Substitutions in a minibinder against a Bacillota SH3 domain-containing protein

The target was an SH3 domain-containing protein from Bacillota, possibly a single domain of it.

Target sequence: MNYRVIEAHQSNYPKPITIKKGAKLKVGNKYNGPDDWENWRYCYTLDNEMNGWVPEQLLAIEDGHGTILEDYTAKELNVEKDEIVEGMRELNGWLWCVKLTERDEGWLPKEKLINC

Starting minibinder sequence: MRRFITYPQLPSRRRRKAPELTPELQAKIDEALEEILEESDDYDYIPVFIYEEDDGSPAFYVEAPSDGGEFELPYSYSEADQ

Backbone model:
């Protein structure tokens, strides 16, 4: 489904965590903070090379460790207002998008998009 | 073992801004970090999550994961609780 960007977005991650299905991770505590944190866990790769926020739905958690259930990256797209993107999948208010004229893919906050 | 104090960005889909890191807030963060490091130097990263409560009050949470698990939540701070 196609979306129009209604607010520009720039990636916050110069090195987004990127992990393959089945990888084991250290999984941070479940926060009692703001409501939009409750569906995320901060994770750390066992080699200590990467860390980042992972949707809790993608984790099988045992104590302070977990296994990622599918390939995942925290990569975000850089987009300008009025760009058109194709939305593929939504998790926790973020939409995995593909730029129509390029093969660049990544997450965008759905609040910055409108269905068209 | 190397240790890095990091300030990760929040997973917010909304425009929640990190509060300004005032010297007073930094001092509270430093106090929490001293307590964490008093008992162990076995951490690679110590992330500090700075955020804003629903009423706009600054807050932070410190986590220091180790090989055996994660740090317990006694290192939370909120100005709303003052």
């Amino acid at each position: 489904m196609n979306y129009r960007v209604i607010e520009a977005h720039q990636s916050n991650y110069p090195k987004p965590i990127t992990i393959k299905k089945g990888a084991k991770l250290k999984v941070g505590n479940k926060y009692n903070g703001p409501d939009d944190w409750e569906n995320w866990r901060y994770c750390y790769t066992l080699d200590n090379e990467m860390n980042g926020w992972v949707p809790e739905q993608l984790l099988a958690i045992e104590d302070g460790h977990g296994t990622i259930l599918e390939d995942y990256t925290a990569k975000e797209l850089n987009v300008e207002k009025d760009e058109i993107v194709e939305g593929m999948r939504e998790l926790n208010g973020w939409l995995w998008c593909v730029k129509l004229t390029e093969r660049d893919e990544g997450w965008l906050p759905k609040e910055k998009l409108i269905n068209c | 073992m190397r240790r890095f104090i990091t300030y990760p960005q929040l997973p917010s889909r909304r425009r929640r801004k990190a509060p300004e890191l005032t010297p007073e807030l930094q001092a509270k963060i430093d106090e929490a970090l001293e307590e964490i490091l008093e008992e162990s130097d076995d951490y690679d990263y110590i992330p500090v999550f700075i955020y804003e409560e629903d009423d706009g009050s600054p807050a932070f949470y410190v986590e220091a994961p180790s090989d055996g698990g994660e740090f317990e939540l006694p290192y939370s701070y909120s100005e709303a609780d003052q």

Every structure and outcome here was predicted by computer, and none has been tested in the laboratory.

1. The first variant combined p.Arg13Glu and p.Asp67Gly, both in binder loops. Arg13 had rested against the target's Asn92 and Gly93, and Asp67 had formed a salt bridge with target Lys26. The pair was predicted to impair binding severely, so the starting design remained the parent sequence. The variant could not be placed reliably on the target. Either the charge reversal or the lost salt bridge may have been responsible.

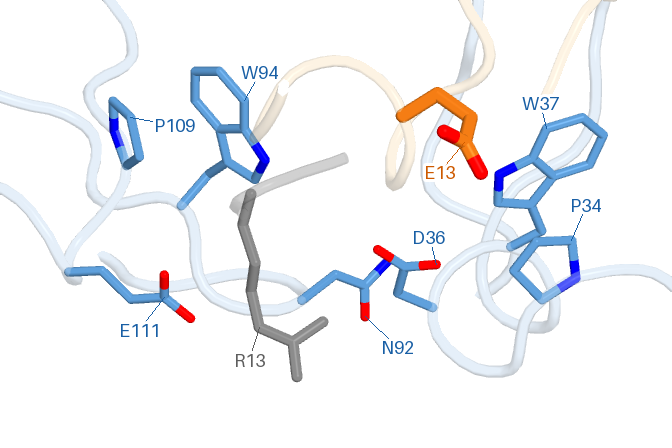
p.Arg13Glu laid onto the parent pose near target Asp36, Asn92 and Glu111, with the old side chain gray, the new one orange and target residues blue. In every panel, a dashed line is a polar contact in that particular model; a bond that most other predictions lack is treated as absent in the text.

2. Next came p.Phe4Thr in the binder's first strand, with p.Tyr45Ile and p.Pro47Ser in its second. Phe4 had no stable partner, Tyr45 had hydrogen-bonded to the backbone of target Asn48, and Pro47 had leaned on target Tyr44. This was a better predicted binder and became the parent sequence. Ile45 packed against target Tyr44 and Asn48, Ser47 hydrogen-bonded to Tyr44, and the binder's Phe71 also reached that ring. Fuller engagement of this tyrosine probably helped, although no substitution was tested alone.

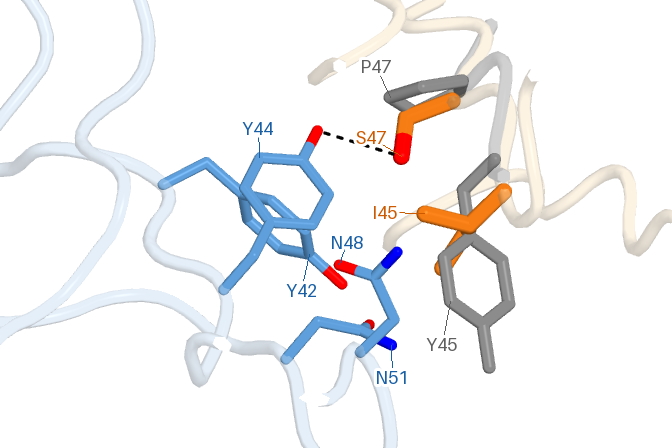
p.Tyr45Ile and p.Pro47Ser beside target Tyr42, Tyr44 and Asn48.

3. This variant carried p.Arg14Asn, p.Tyr51Gln and p.Tyr61Asn. Loop residue Arg14 had grazed target Asp35, Asp36 and Glu111, while the two strand tyrosines had both lain against target Tyr31 and Trp37. Predicted binding was about the same, and the parent sequence stayed. Of the new residues, only Asn61 even brushed the target, at Asn29. The binder's Leu10 and Pro11 moved from target Trp37 to Tyr31, and its Arg13 paired with target Glu38, which may have compensated.

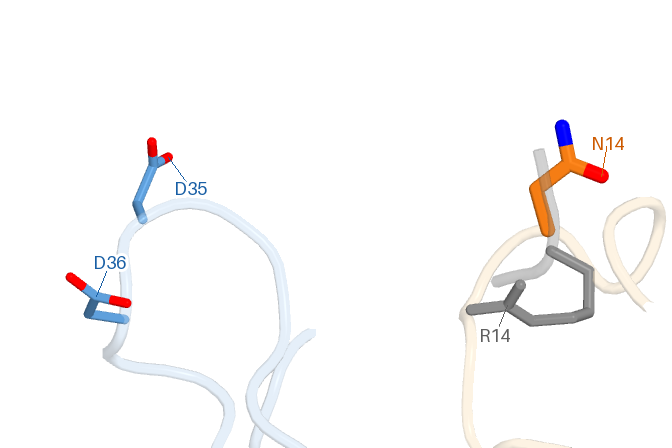
p.Arg14Asn near target Asp35 and Asp36.

4. Two loops changed with p.Ser12Asn and p.Gly69Ser. Ser12 had hydrogen-bonded to target Asp36, and Gly69 had skimmed target Lys26, Gly64 and His65. The variant was expected to bind about as well as the parent sequence and was not kept. Both new residues made only glancing contact, while binder Tyr61 gained a hydrogen bond to target Asn29. The bond to Asp36 thus appeared replaceable.

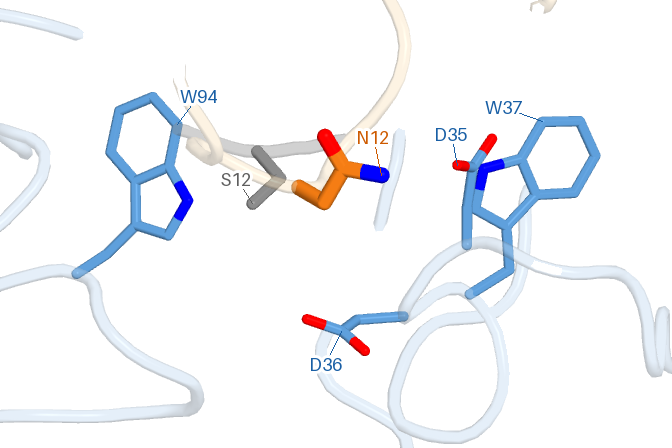
p.Ser12Asn with target Asp35, Asp36, Trp37 and Trp94.

5. The substitutions p.Glu52Gln and p.Glu70Val each removed a negative charge. Glu52, in the second strand, had just reached target Pro34, and Glu70, in a loop, had no lasting contact. Together they were predicted to improve binding, and both were carried forward. Gln52 behaved much as the glutamate had, but Val70 settled onto target Lys26, Val27, Gly28 and Tyr44. A nonpolar side chain plausibly covered that patch more readily than a carboxylate, which is costly to take out of water.

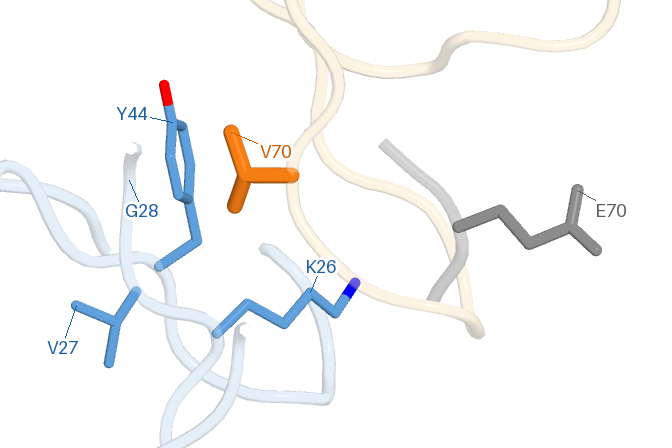
p.Glu70Val by target Lys26, Val27, Gly28 and Tyr44, with the old binder laid onto the new pose.

6. Then p.Pro65Tyr and p.Ser66Arg altered the end of the third strand and the adjoining loop. Pro65 had sat against target Tyr44, and Ser66 had lightly touched target Lys26. The result was expected to be a stronger binder and became the parent sequence. The pose shifted, with Tyr65 packing against target Lys26 and His65 and hydrogen-bonding to the histidine, while Arg66 found no regular partner. Binder Leu10 gained target Tyr31 and Asp35, and binder Pro11 traded target Trp40 and Trp53 for Tyr13. The new ring and hydroxyl seemed the likelier source of the gain, perhaps along with the repositioning.

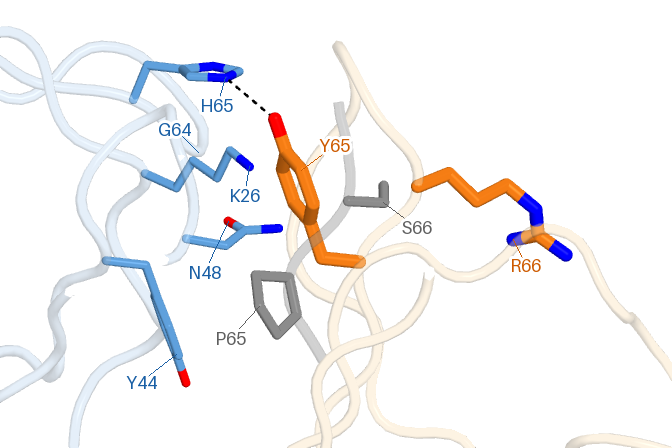
p.Pro65Tyr and p.Ser66Arg near target Lys26, Tyr44 and His65.

7. The loop substitutions p.Arg14His and p.Gly69Lys replaced residues at the margins, Arg14 by target Glu111 and Gly69 by target Gly64 and His65. This was a far poorer predicted binder and was set aside. His14 hydrogen-bonded to target Asp35, Lys69 held no contact, and binder Leu10 lost target Asp35 and Trp37. The histidine may have drawn its loop out of position, or lysine may have fitted badly in place of the flexible glycine.

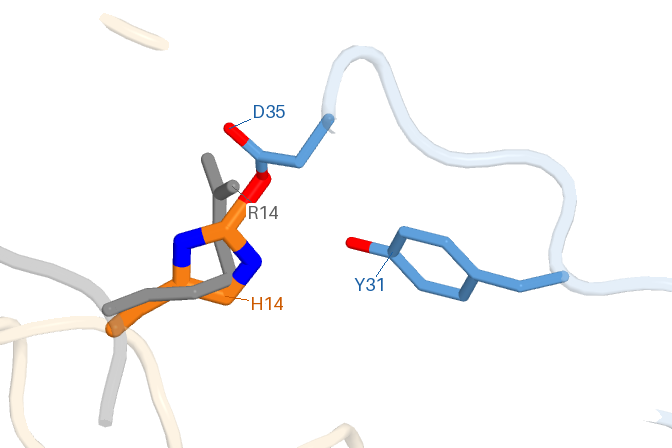
p.Arg14His with target Tyr31 and Asp35.

8. Two aromatic residues changed in p.Phe49Trp and p.Phe71Leu. Phe49, on the second strand, had met target Tyr42 and Trp53, while loop residue Phe71 by now covered target Lys26, Val27, Gly28 and Tyr44. The variant was expected to be a much weaker binder, and the parent sequence stood. Trp49 kept the same partners, but Leu71 no longer held the target, and binder Leu10 again lost target Asp35 and Trp37. Leucine probably could not replace the broad ring, though the bulk of tryptophan may also have hurt.

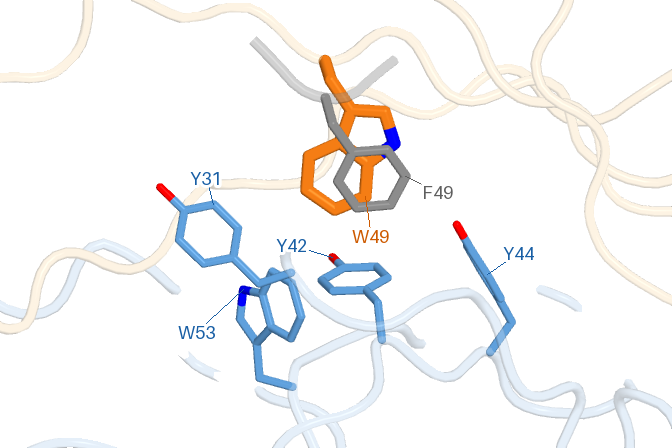
p.Phe49Trp among target Tyr31, Tyr42, Tyr44 and Trp53.

9. Both p.Gln9Met and p.Arg14Lys fell in the same loop. Gln9 had made backbone hydrogen bonds with target Tyr13 and Trp53, and Arg14 had grazed target Glu111. They were predicted to impair binding and were dropped. Met9 kept the bond to Trp53 but only packed against target Asn12 and Tyr13, and binder Leu10 left target Tyr31 and Asp35. The new packing apparently did not make up for the altered seating of the loop.

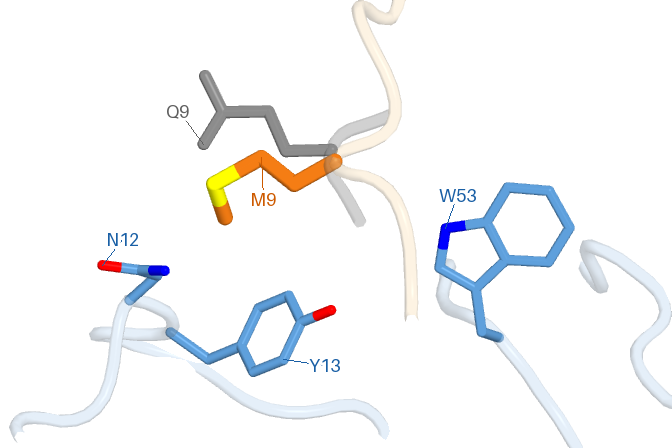
p.Gln9Met beside target Asn12, Tyr13 and Trp53.

10. Here p.Arg16Phe accompanied p.Gln52Lys. Loop residue Arg16 had formed a salt bridge with target Asp35, and Gln52 had brushed target Pro34. Predicted binding hardly changed, so the parent sequence was retained. Phe16 lay against target Asp35 and Trp37, and Lys52 stayed peripheral. Binder Asp44 lost its links to target Lys26 and Asn48, while binder Arg14 paired with target Glu7, so gains and losses may have cancelled.

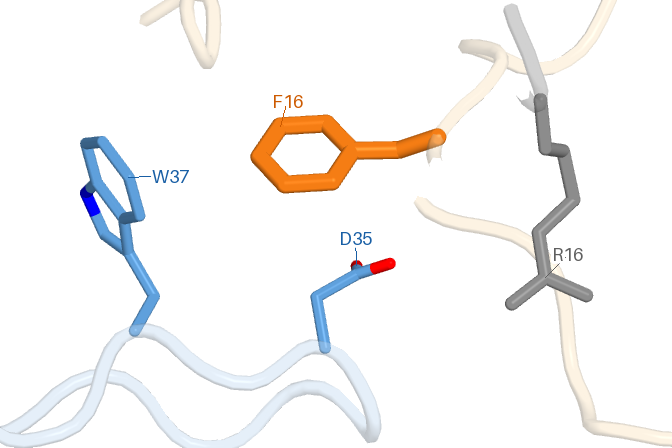
p.Arg16Phe next to target Asp35 and Trp37.

11. The next variant brought together p.Pro8Lys, p.Pro11Tyr and p.Phe49Ile. In the loop, Pro8 had touched target Tyr42, and Pro11 had nestled among target Tyr13, Trp37 and Trp94. Phe49 had met target Tyr42 and Trp53. A much weaker binder was expected, and nothing was carried forward. In a shifted pose, Lys8 hydrogen-bonded to target Tyr44 and Tyr11 reached a surface including target His9, Trp94 and Glu111. However, Ile49 had no stable contact, and binder Gln9 lost its backbone bond with target Trp53. The new contacts seemingly could not replace the original fit against the aromatic residues.

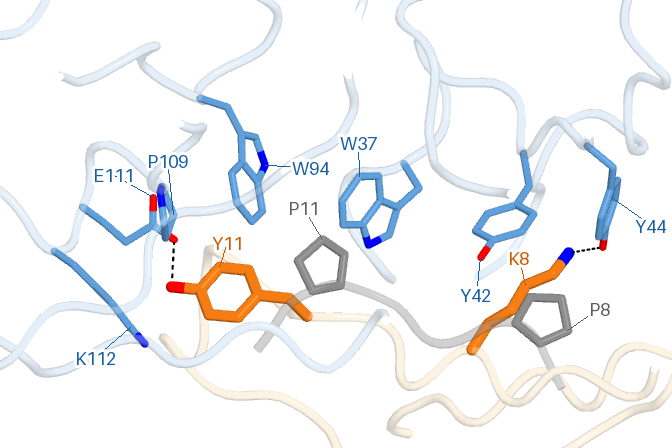
p.Pro11Tyr and p.Pro8Lys with target Trp37, Tyr42, Tyr44, Trp94 and Glu111.

12. Neighbouring loop residues changed in p.Val70Asp and p.Phe71Trp. Val70 had by this stage moved to target Asp63 and Gly64, leaving Phe71 on the patch around target Val27 and Tyr44. This was a comparable predicted binder and did not replace the parent sequence. Asp70 disengaged, but Trp71 covered much of the patch and hydrogen-bonded to the backbone of target Val27 and Gly64. With a large ring at position 71, the valine appeared dispensable.

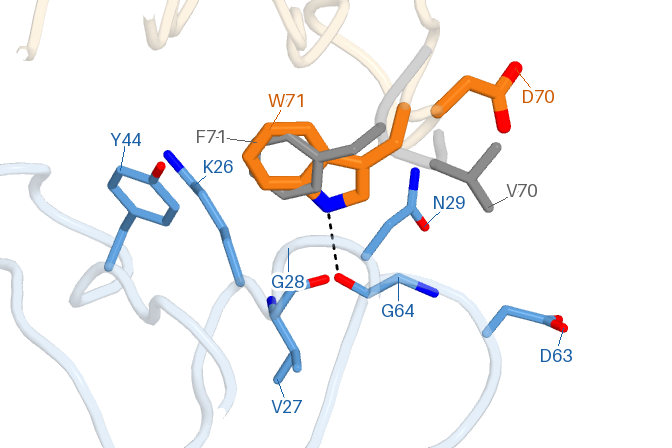
p.Phe71Trp and p.Val70Asp near target Val27, Gly28, Tyr44, Asp63 and Gly64.

13. This variant joined p.Arg2Glu and p.Pro11Leu to the reversion p.Ile45Tyr. Arg2 had no consistent partner, Pro11 had sat among target Tyr13, Trp37 and Trp94, and Ile45 had contacted target Tyr44 and Asn48. The combination was predicted to impair binding greatly and was discarded. Glu2 remained unengaged and Tyr45 kept the same neighbours, whereas Leu11 exchanged target Tyr13 for Trp40 and Trp53. Binder Leu10 also lost target Asp35. Losing proline's rigidity was a plausible cause, though it was not isolated.

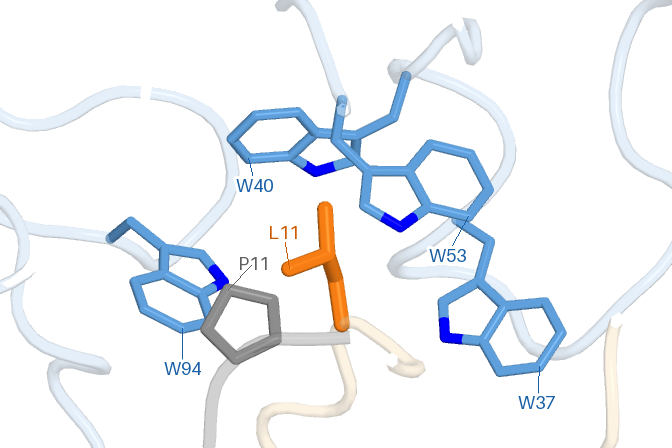
p.Pro11Leu among target Trp37, Trp40, Trp53 and Trp94, with the old binder laid onto the new pose.

14. Then came p.Gln9Pro, p.Asp44Ile and p.Val70Glu. Gln9 had made backbone bonds with target Tyr13 and Trp53, and Val70 had rested on target Asp63 and Gly64. Asp44, in the second strand, had a salt bridge to target Lys26 and a hydrogen bond to target Asn48. The variant was a far poorer predicted binder, and the parent sequence stayed. The pose moved, Pro9 lacked the bond to Tyr13, Ile44 merely packed against Asn48, and Glu70 made no lasting contact. Lost polar interactions at separate sites probably added up.

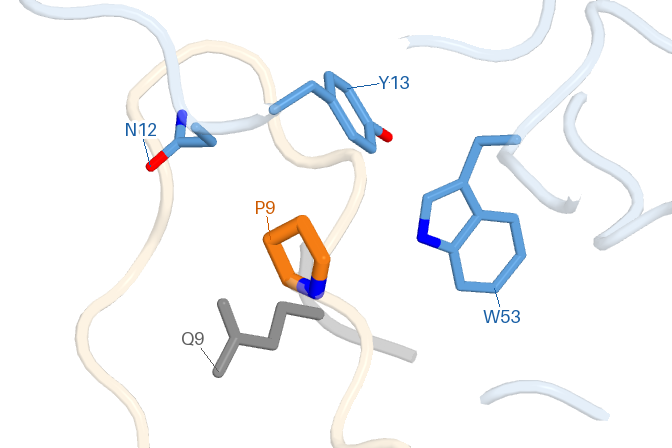
p.Gln9Pro beside target Asn12, Tyr13 and Trp53.

15. With p.Pro8Ser and p.Phe49Leu, two residues that had lain against target Tyr42 changed together, and Phe49 had also touched target Trp53. The variant was expected to be a far weaker binder and was not adopted. No dependable pose emerged, so its contacts could not be read. It did fit a preference for phenylalanine at position 49, although tryptophan, isoleucine and leucine had each come with other substitutions.

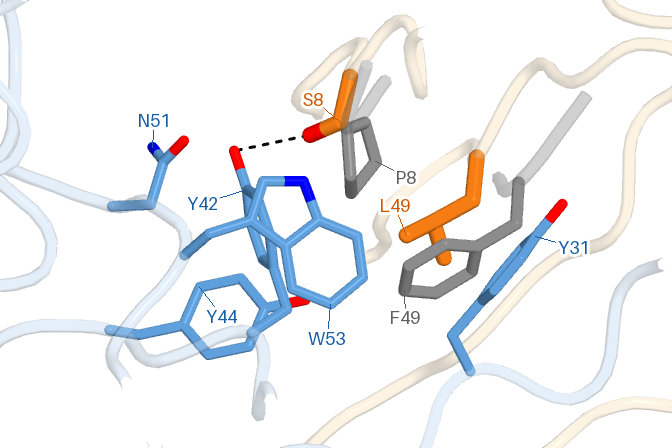
p.Phe49Leu and p.Pro8Ser with target Tyr31, Tyr42 and Trp53.

16. The substitutions p.Gln52Ile and p.Leu73Phe lay at the rim, where Gln52 had skimmed target Pro34 and loop residue Leu73 had just reached target Asn32. They were predicted to impair binding sharply, leaving the parent sequence in place. Ile52 still grazed Pro34, Phe73 had no stable partner, and the binder gained some packing elsewhere. The contacts did not explain this result.

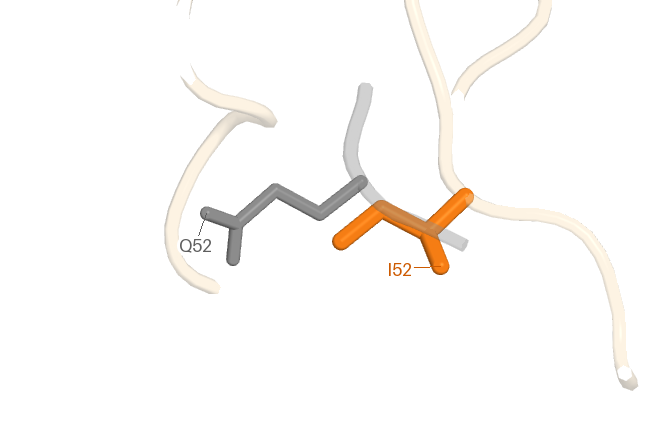
p.Gln52Ile, with no target residue close enough to be drawn.

17. Next, p.Pro11Asp was paired with p.Tyr65Leu. Pro11 had occupied the site lined by target Tyr13, Trp37 and Trp94, and binder Tyr65 had engaged target Lys26 and His65. This much poorer predicted binder was set aside. The pose shifted, Asp11 lost hold of the target, and Leu65 touched target Lys26 and Tyr44 with no bond to the histidine. A carboxylate was probably ill suited to the aromatic site, and leucine had no hydroxyl to offer.

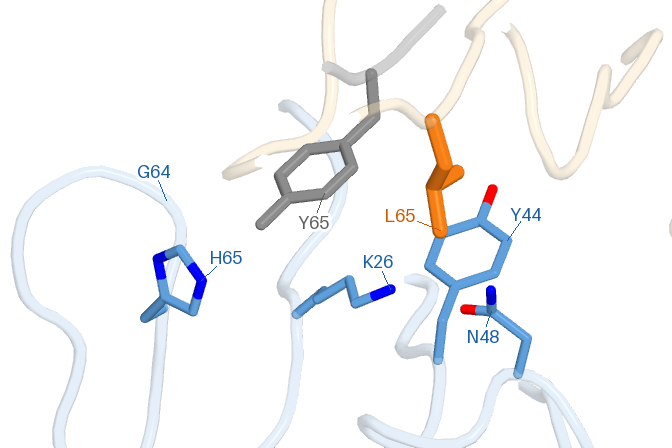
p.Tyr65Leu near target Lys26, Tyr44 and His65.

18. On the third strand, p.Tyr61Phe removed a hydroxyl and p.Glu63Asp shortened a side chain. Tyr61 had hydrogen-bonded to the backbone of target Asn32, and Glu63 to target Asn29. The variant was expected to be a much weaker binder and was dropped. Phe61 moved onto target Tyr31 and Trp37, Asp63 bonded to that tyrosine, and binder Leu10 lost target Tyr31 and Asp35. Since asparagine had been tolerated at position 61, the shorter reach of Asp63 was perhaps the larger problem, but that earlier variant predated a shift in pose.

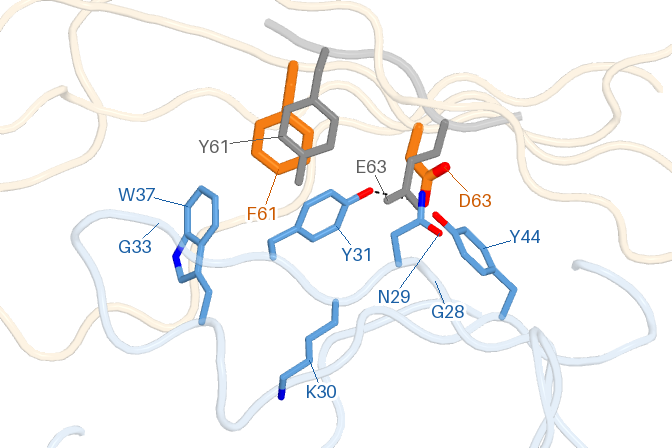
p.Glu63Asp and p.Tyr61Phe by target Asn29, Tyr31 and Trp37.

19. This variant placed p.Arg3Tyr in a loop and p.Ser76Lys in the fourth strand. Neither old residue had any regular contact with the target. The pair was predicted to improve binding, and both substitutions were kept. Tyr3 remained unengaged, Lys76 only brushed target Asn32, and binder Arg13 lost its packing against target Trp37. These contacts offered no clear reason for the gain.

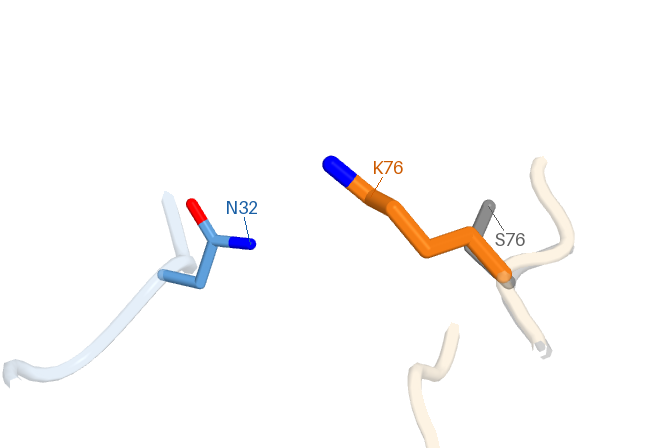
p.Ser76Lys near target Asn32.

Variant 19 was the best design overall and a far better predicted binder than the start, with a confidently modelled interface. It carried p.Arg3Tyr, p.Phe4Thr, p.Tyr45Ile, p.Pro47Ser, p.Glu52Gln, p.Pro65Tyr, p.Ser66Arg, p.Glu70Val and p.Ser76Lys.

Final sequence: MRYTITYPQLPSRRRRKAPELTPELQAKIDEALEEILEESDDYDIISVFIYQEDDGSPAFYVEAYRDGGVFELPYKYSEADQ

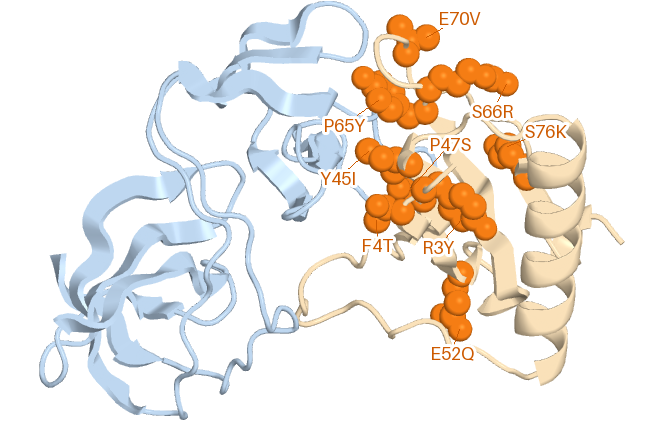
The final complex, with the target pale blue, the binder pale orange and side chains that differ from the start as orange spheres.

So what did this target want? Substitutions always came in groups, so the preferences at single positions remained inferences. The predictions favored a binder loop of Pro8, Gln9, Leu10 and Pro11 across the target's aromatic surface. Gln9 made backbone bonds with target Tyr13 and Trp53, Leu10 lay against target Tyr31, Asp35, Trp37 and Trp53, and the compact, rigid Pro11 sat among target Tyr13, Trp37 and Trp94.

On the binder's second strand, they favored Phe49 against target Tyr42 and Trp53, with a branched nonpolar residue at 45 and a small hydrogen-bonding one at 47 around target Tyr44. On the third, they favored side chains able to reach and hydrogen-bond, namely Tyr61, Glu63 and Tyr65 with target Asn32, Asn29 and His65, respectively. Binder position 71 suited a large ring, phenylalanine or tryptophan, over target Val27, Gly28 and Tyr44.

The predictions disfavored variants that replaced the binder's Pro8, Gln9, Pro11 or Phe49, shortened its Glu63, or removed its rings at 65 or 71. A recurring warning sign was binder Leu10 slipping off target Asp35, even when the substitutions lay elsewhere and made new contacts of their own.